# Editing a nanobody against a Micrococcales STAS domain protein

The target was a STAS domain-containing protein from Micrococcales: MPNTVAADPTLPLPERGHVWLDESDPALLLMSGEVDVAVVEELRDRLGVESARGTDLAAALPQVRAVDMSAVTFADSSAVGLLAGLVMALQPAGERLAVRGIGPAVETLLEVTGLLPHLAVEG

The starting binder was a nanobody: QVQLVESGGGLVQPGGSLRLSCAASGSISGYTVVGWYRQAPGEQRESVASMLEDFFLLYADSVKGRFTISRDNAKNTVALQMNSLKPEDTAVYYCHAVRLSRRSLRRYWGQGTQVTVSS

This is the structural model for those sequences.
């Protein structure tokens, strides 16, 4: 059942992860909690895509320009793959994926993976 | 646990080429990131090239078009082909790998190899 109620990323989500499109802004992807392979596969299923590879997920999200990570507590390689796919999808147009609300742990992840220089970091 | 050992550094003239190699003591398959950092004297260590998820290639703007990262899983090696070298590329180059596992982020570094670009 699709949930049309906007998720509030400020609510504590103790280690449960979620990734969803904002109800009012289709360019905004929201993430919360611990974003792992199960969360990314759940996104794949909701998008009706055959693969949870970042490139295939990004192709199903062609309008996304920003990701709000303010409620993310940790991300594994599957989440990194999704972010990388979104970054790469925007490069042909010369656009940078915006990332909002990153805390120190997420910033460290983005730096050590080499994604941080390819992002537009917004407060 | 993985140990990383770099080789291939040296002295080269501007415009020259070098190929760095990083031998891993164990499998690097399944690491979230394998890549290269560099550090010039008095500078912070910076990312040069990264291979994410065995697929996505990311390069620092200063090296795009000149450097190419590659991997050979059969040999457990990661290479950095460096062409059109400039004096600004002078630095110690470090192989690194990152493993994300549950709530653990582990970084592994090689000992570094010196690259000097000077006429």

Residues are numbered sequentially along each chain, not by an antibody scheme. The site was largely helical and nonpolar. The binder's CDR2 lay across target Gly54, Thr55, Ser77, Val80, Ala84 and Leu115, with CDR1 alongside, while CDR3 covered target Leu109 and Val112 and reached a loop bearing Glu34. All structures and outcomes here came from computational prediction, and nothing was measured in a laboratory.

## Design 1: T32R

Binder Thr32, in CDR1, rested against target Ser77 and Val80. Replacing it with arginine was predicted to be neutral. Arg32 only grazed Ser77, while binder Ser50 gained a hydrogen bond to the backbone of target Thr113, so gains and losses may have cancelled. The starting nanobody remained the running best.

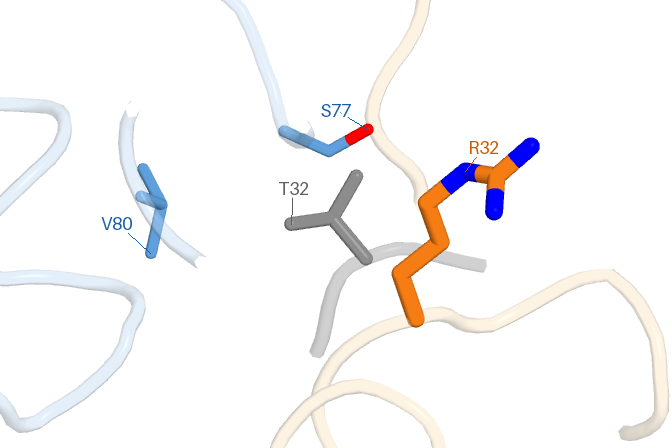
T32R beside target Ser77 and Val80, with the old side chain gray, the new one orange and target residues blue. In every panel, a dashed line is a polar contact in that particular model; only those that persist from model to model count as bonds in the text.

## Design 2: R102H

In CDR3, binder Arg102 brushed target Phe74. A histidine there was expected to leave affinity unchanged. It made no lasting contact, suggesting that the arginine's light touch had contributed little.

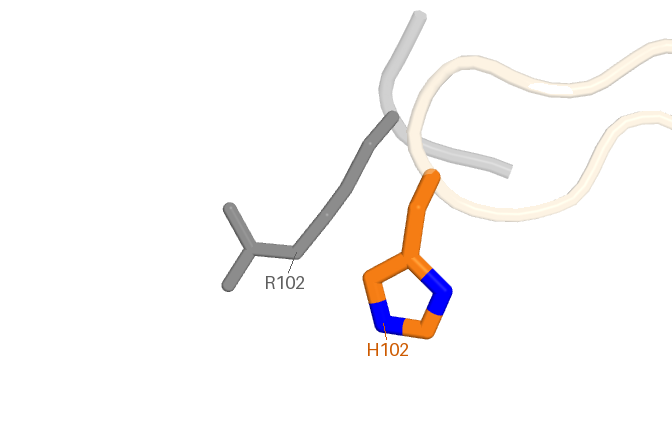
R102H, with no target residue near enough to draw.

## Design 3: R103S

This edit put serine in place of binder Arg103, the CDR3 residue that formed a salt bridge with target Glu34. The prediction was that it was harmless. The bridge disappeared, as did a hydrogen bond from binder Tyr37 to the backbone of target Glu111. Exposed ion pairs often yield little because water competes for both charges, which may have applied here.

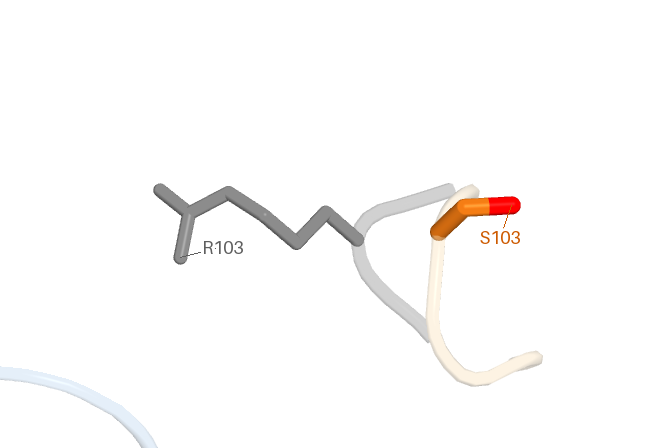
R103S, with the old binder laid onto the new pose and no target residue within drawing range.

## Design 4: R107K

Binder Arg107, also in CDR3, leaned on target Val112. Exchanging it for lysine had a neutral predicted effect. Lys107 kept the contact, probably because both side chains offer a hydrocarbon stem to the valine.

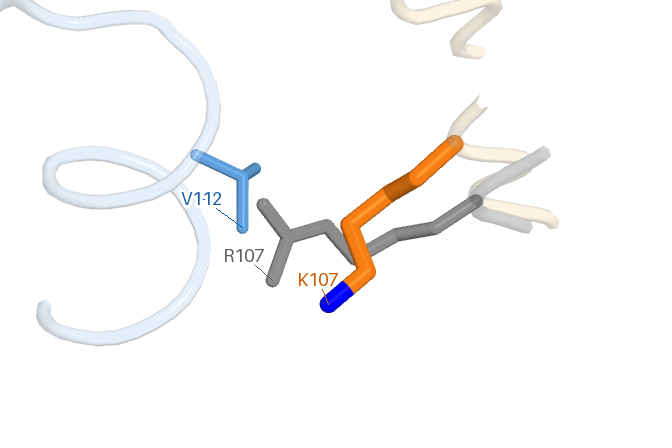
R107K next to target Val112.

## Design 5: L57I

Binder Leu57, in CDR2, lay just within reach of target Met88 and was changed to isoleucine. No real change in affinity was expected. Ile57 touched Met88 just as lightly, so side-chain branching seemed unimportant here.

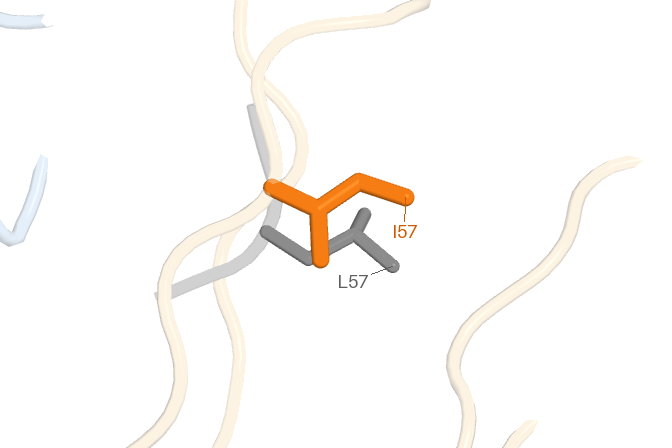
L57I, with no target residue close enough to show.

## Design 6: S104T

Binder Ser104, in CDR3, had no consistent partner on the target. Threonine was predicted to be harmless in its place. It found no partner either, and its extra methyl group presumably faced solvent.

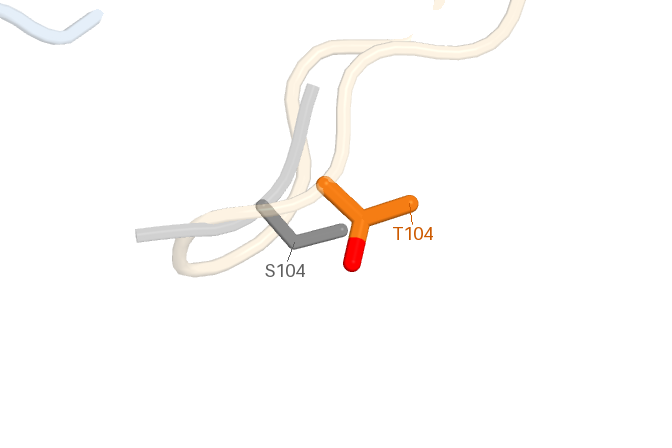
S104T, with no target residue nearby to draw.

## Design 7: F55L

The ring of binder Phe55, in CDR2, sat against target Thr55. Substituting leucine came out as neutral in the prediction. Leu55 barely reached the threonine, which suggested that an aromatic ring was not essential at this position.

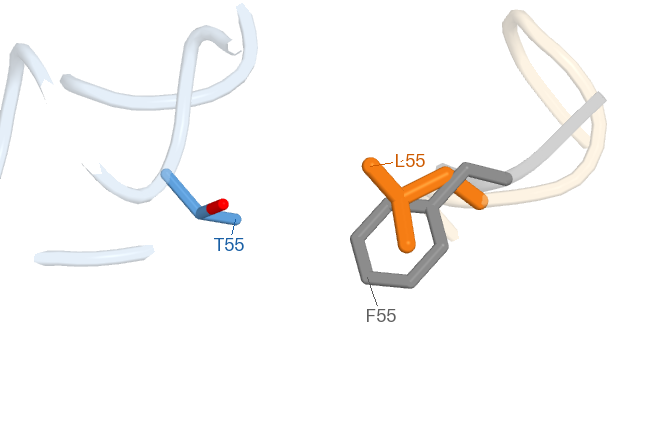
F55L beside target Thr55.

## Design 8: F56Y

Binder Phe56, in CDR2, lay across target Gly54, Thr55, Gly81, Ala84 and Gly85. Converting it to tyrosine was expected to enhance affinity, and this design became the running best. Tyr56 kept most of those contacts, traded Gly85 for Met88 and formed a hydrogen bond to the backbone of target Gly54. Binder Phe55 also settled against target Arg53.

Glycine and alanine leave room for a flat ring to approach a helix closely. Tyrosine probably preserved that fit while its hydroxyl added a polar anchor.

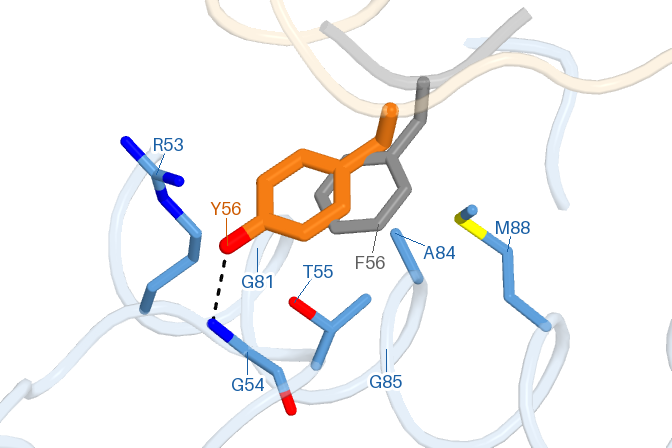
F56Y among target Gly54, Thr55, Gly81, Ala84, Gly85 and Met88.

## Design 9: F55P

In the running best, binder Phe55 contacted target Arg53 and Thr55. Proline at this position was predicted to be deleterious. Pro55 only skimmed Arg53, and binder Leu52 lost its contact with target Leu115. Since leucine had been tolerated with little contact, the likelier cause was proline's constraint on the CDR2 backbone.

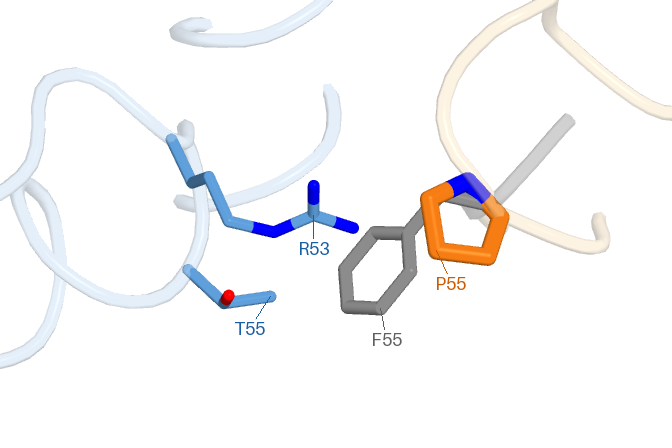
F55P with target Arg53 and Thr55.

## Design 10: L57P

Binder Leu57, still only brushing target Met88, was replaced by proline. The edit was expected to reduce affinity. The contacts were essentially unchanged and did not explain the result. Unlike the tolerated isoleucine, proline lacks a backbone NH and may have strained the segment carrying binder Tyr56.

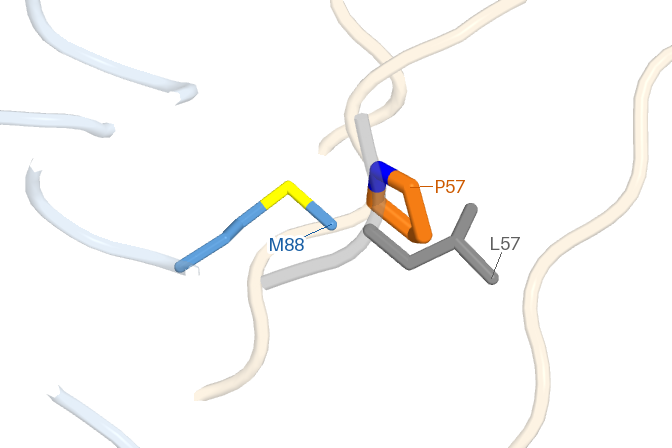
L57P near target Met88.

## Design 11: S101L

Binder Ser101, a CDR3 residue without a stable target contact, became leucine. The predicted effect was neutral. Leu101 also stayed clear of the target, so its added hydrophobic surface apparently had nothing to bury against.

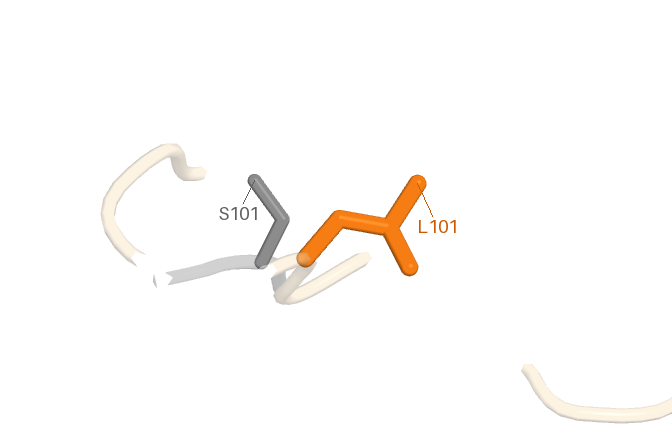
S101L, with no target residue in drawing range.

## Design 12: E53L

Binder Glu53, in CDR2, rested against target Ser77, although their starting hydrogen bond was absent in the running best. A change to leucine was predicted to be beneficial, and this design, which retained Tyr56, became the new running best.

Leu53 touched target Ser77 and Gly81 only lightly, and binder Tyr56 lost its packing against target Gly54 while keeping the hydrogen bond. Added contact therefore did not account for the gain. One possibility was that it relieved the cost of holding an unpaired charge against a largely nonpolar surface.

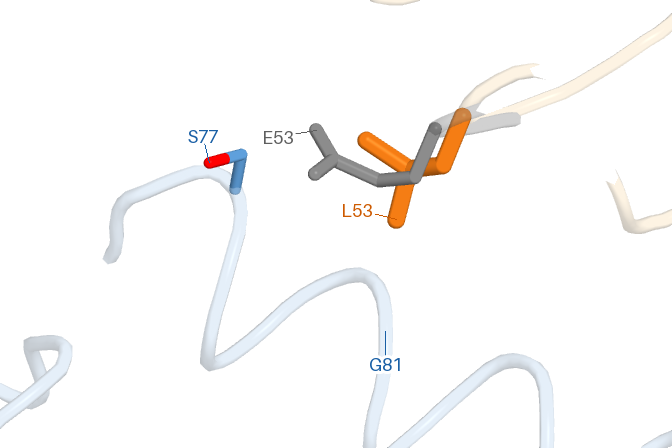
E53L beside target Ser77 and Gly81.

## Design 13: R103D

Binder Arg103, still paired with target Glu34, was changed to aspartate. Reversing the charge was predicted to be harmless. Asp103 made no persistent contact and may simply have stayed away from the glutamate. As with serine, the salt bridge appeared dispensable.

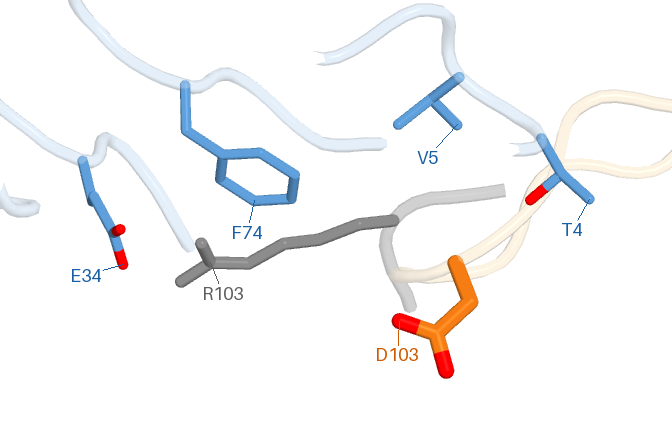
R103D with target Thr4, Val5, Glu34 and Phe74.

## Design 14: Y56S

Binder Tyr56 was hydrogen-bonded to the backbone of target Gly54 and pressed against Thr55, Ala84 and Met88. Shortening it to serine was expected to reduce affinity sharply. Ser56 lost the bond and made only glancing contacts, while binder Leu52 came away from target Thr113 and Leu115. A new salt bridge between binder Arg102 and target Asp36 did not compensate. The ring was probably needed both to cover the surface and to carry the hydroxyl far enough.

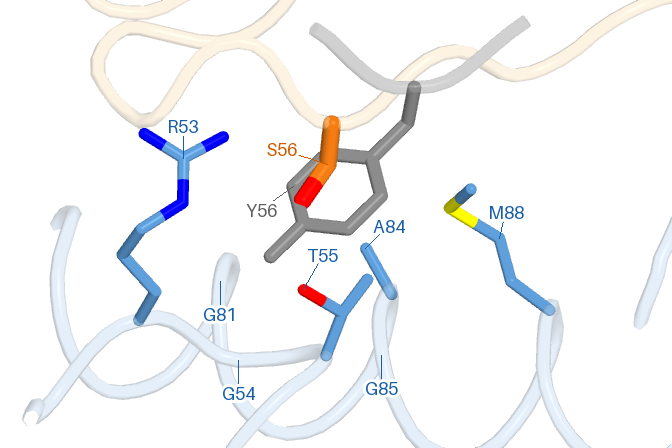
Y56S facing target Gly54, Thr55, Gly81, Ala84 and Met88.

## Design 15: V33I

Binder Val33, in CDR1, fitted against target Thr113. Isoleucine, just one carbon larger, was predicted to be strongly harmful. Ile33 touched the same residue, so the contacts offered no explanation. The space may have been too tight for a larger side chain.

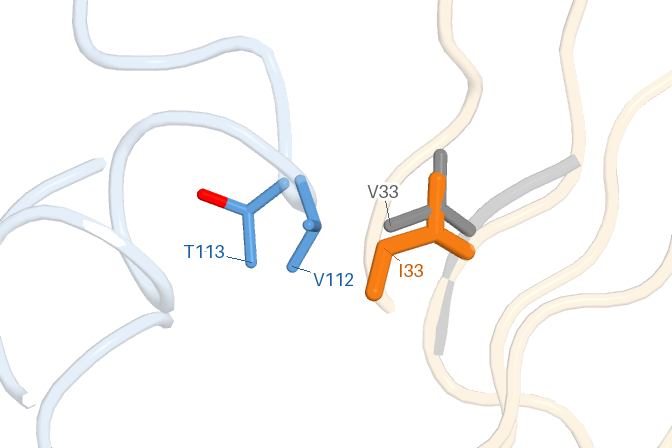
V33I against target Val112 and Thr113.

## The best design

Design 12, carrying F56Y and E53L, was the best overall, with a confidently modelled interface and a large predicted improvement over the start.

Its sequence was: QVQLVESGGGLVQPGGSLRLSCAASGSISGYTVVGWYRQAPGEQRESVASMLLDFYLLYADSVKGRFTISRDNAKNTVALQMNSLKPEDTAVYYCHAVRLSRRSLRRYWGQGTQVTVSS

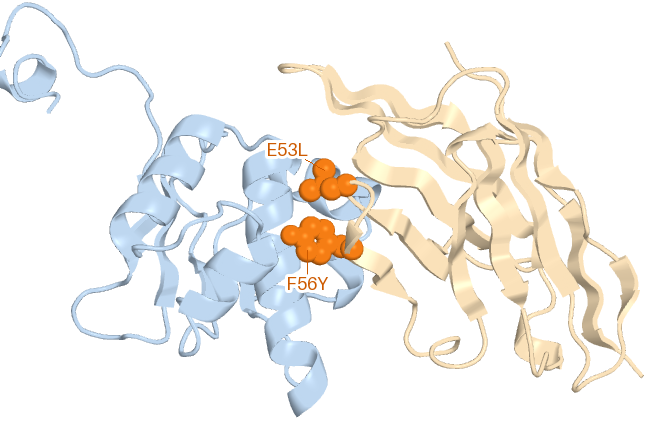
The final complex, with the target pale blue, the binder pale orange and the side chains changed by E53L and F56Y as orange spheres.

## What this target wants from a binder

The predictions favored an aromatic ring at binder position 56, best as a tyrosine that covered target Thr55, Ala84 and Met88 and bonded to the Gly54 backbone. They also preferred leucine to glutamate at binder position 53, and valine to isoleucine at 33, against target Thr113.

The modelled interface also rested on binder residues that were never edited. Leu52 and Leu58 flanked target Leu115, while Val98, Leu100 and Leu105 covered target Leu109 and Val112. Framework Tyr37 bonded to the backbone of target Glu111.

Binder positions 32, 101 to 104 and 107 tolerated the edits tried, including loss of the salt bridge. The predictions argued against proline at binder position 55 or 57 and, most strongly, against a small side chain at 56 or extra bulk at 33.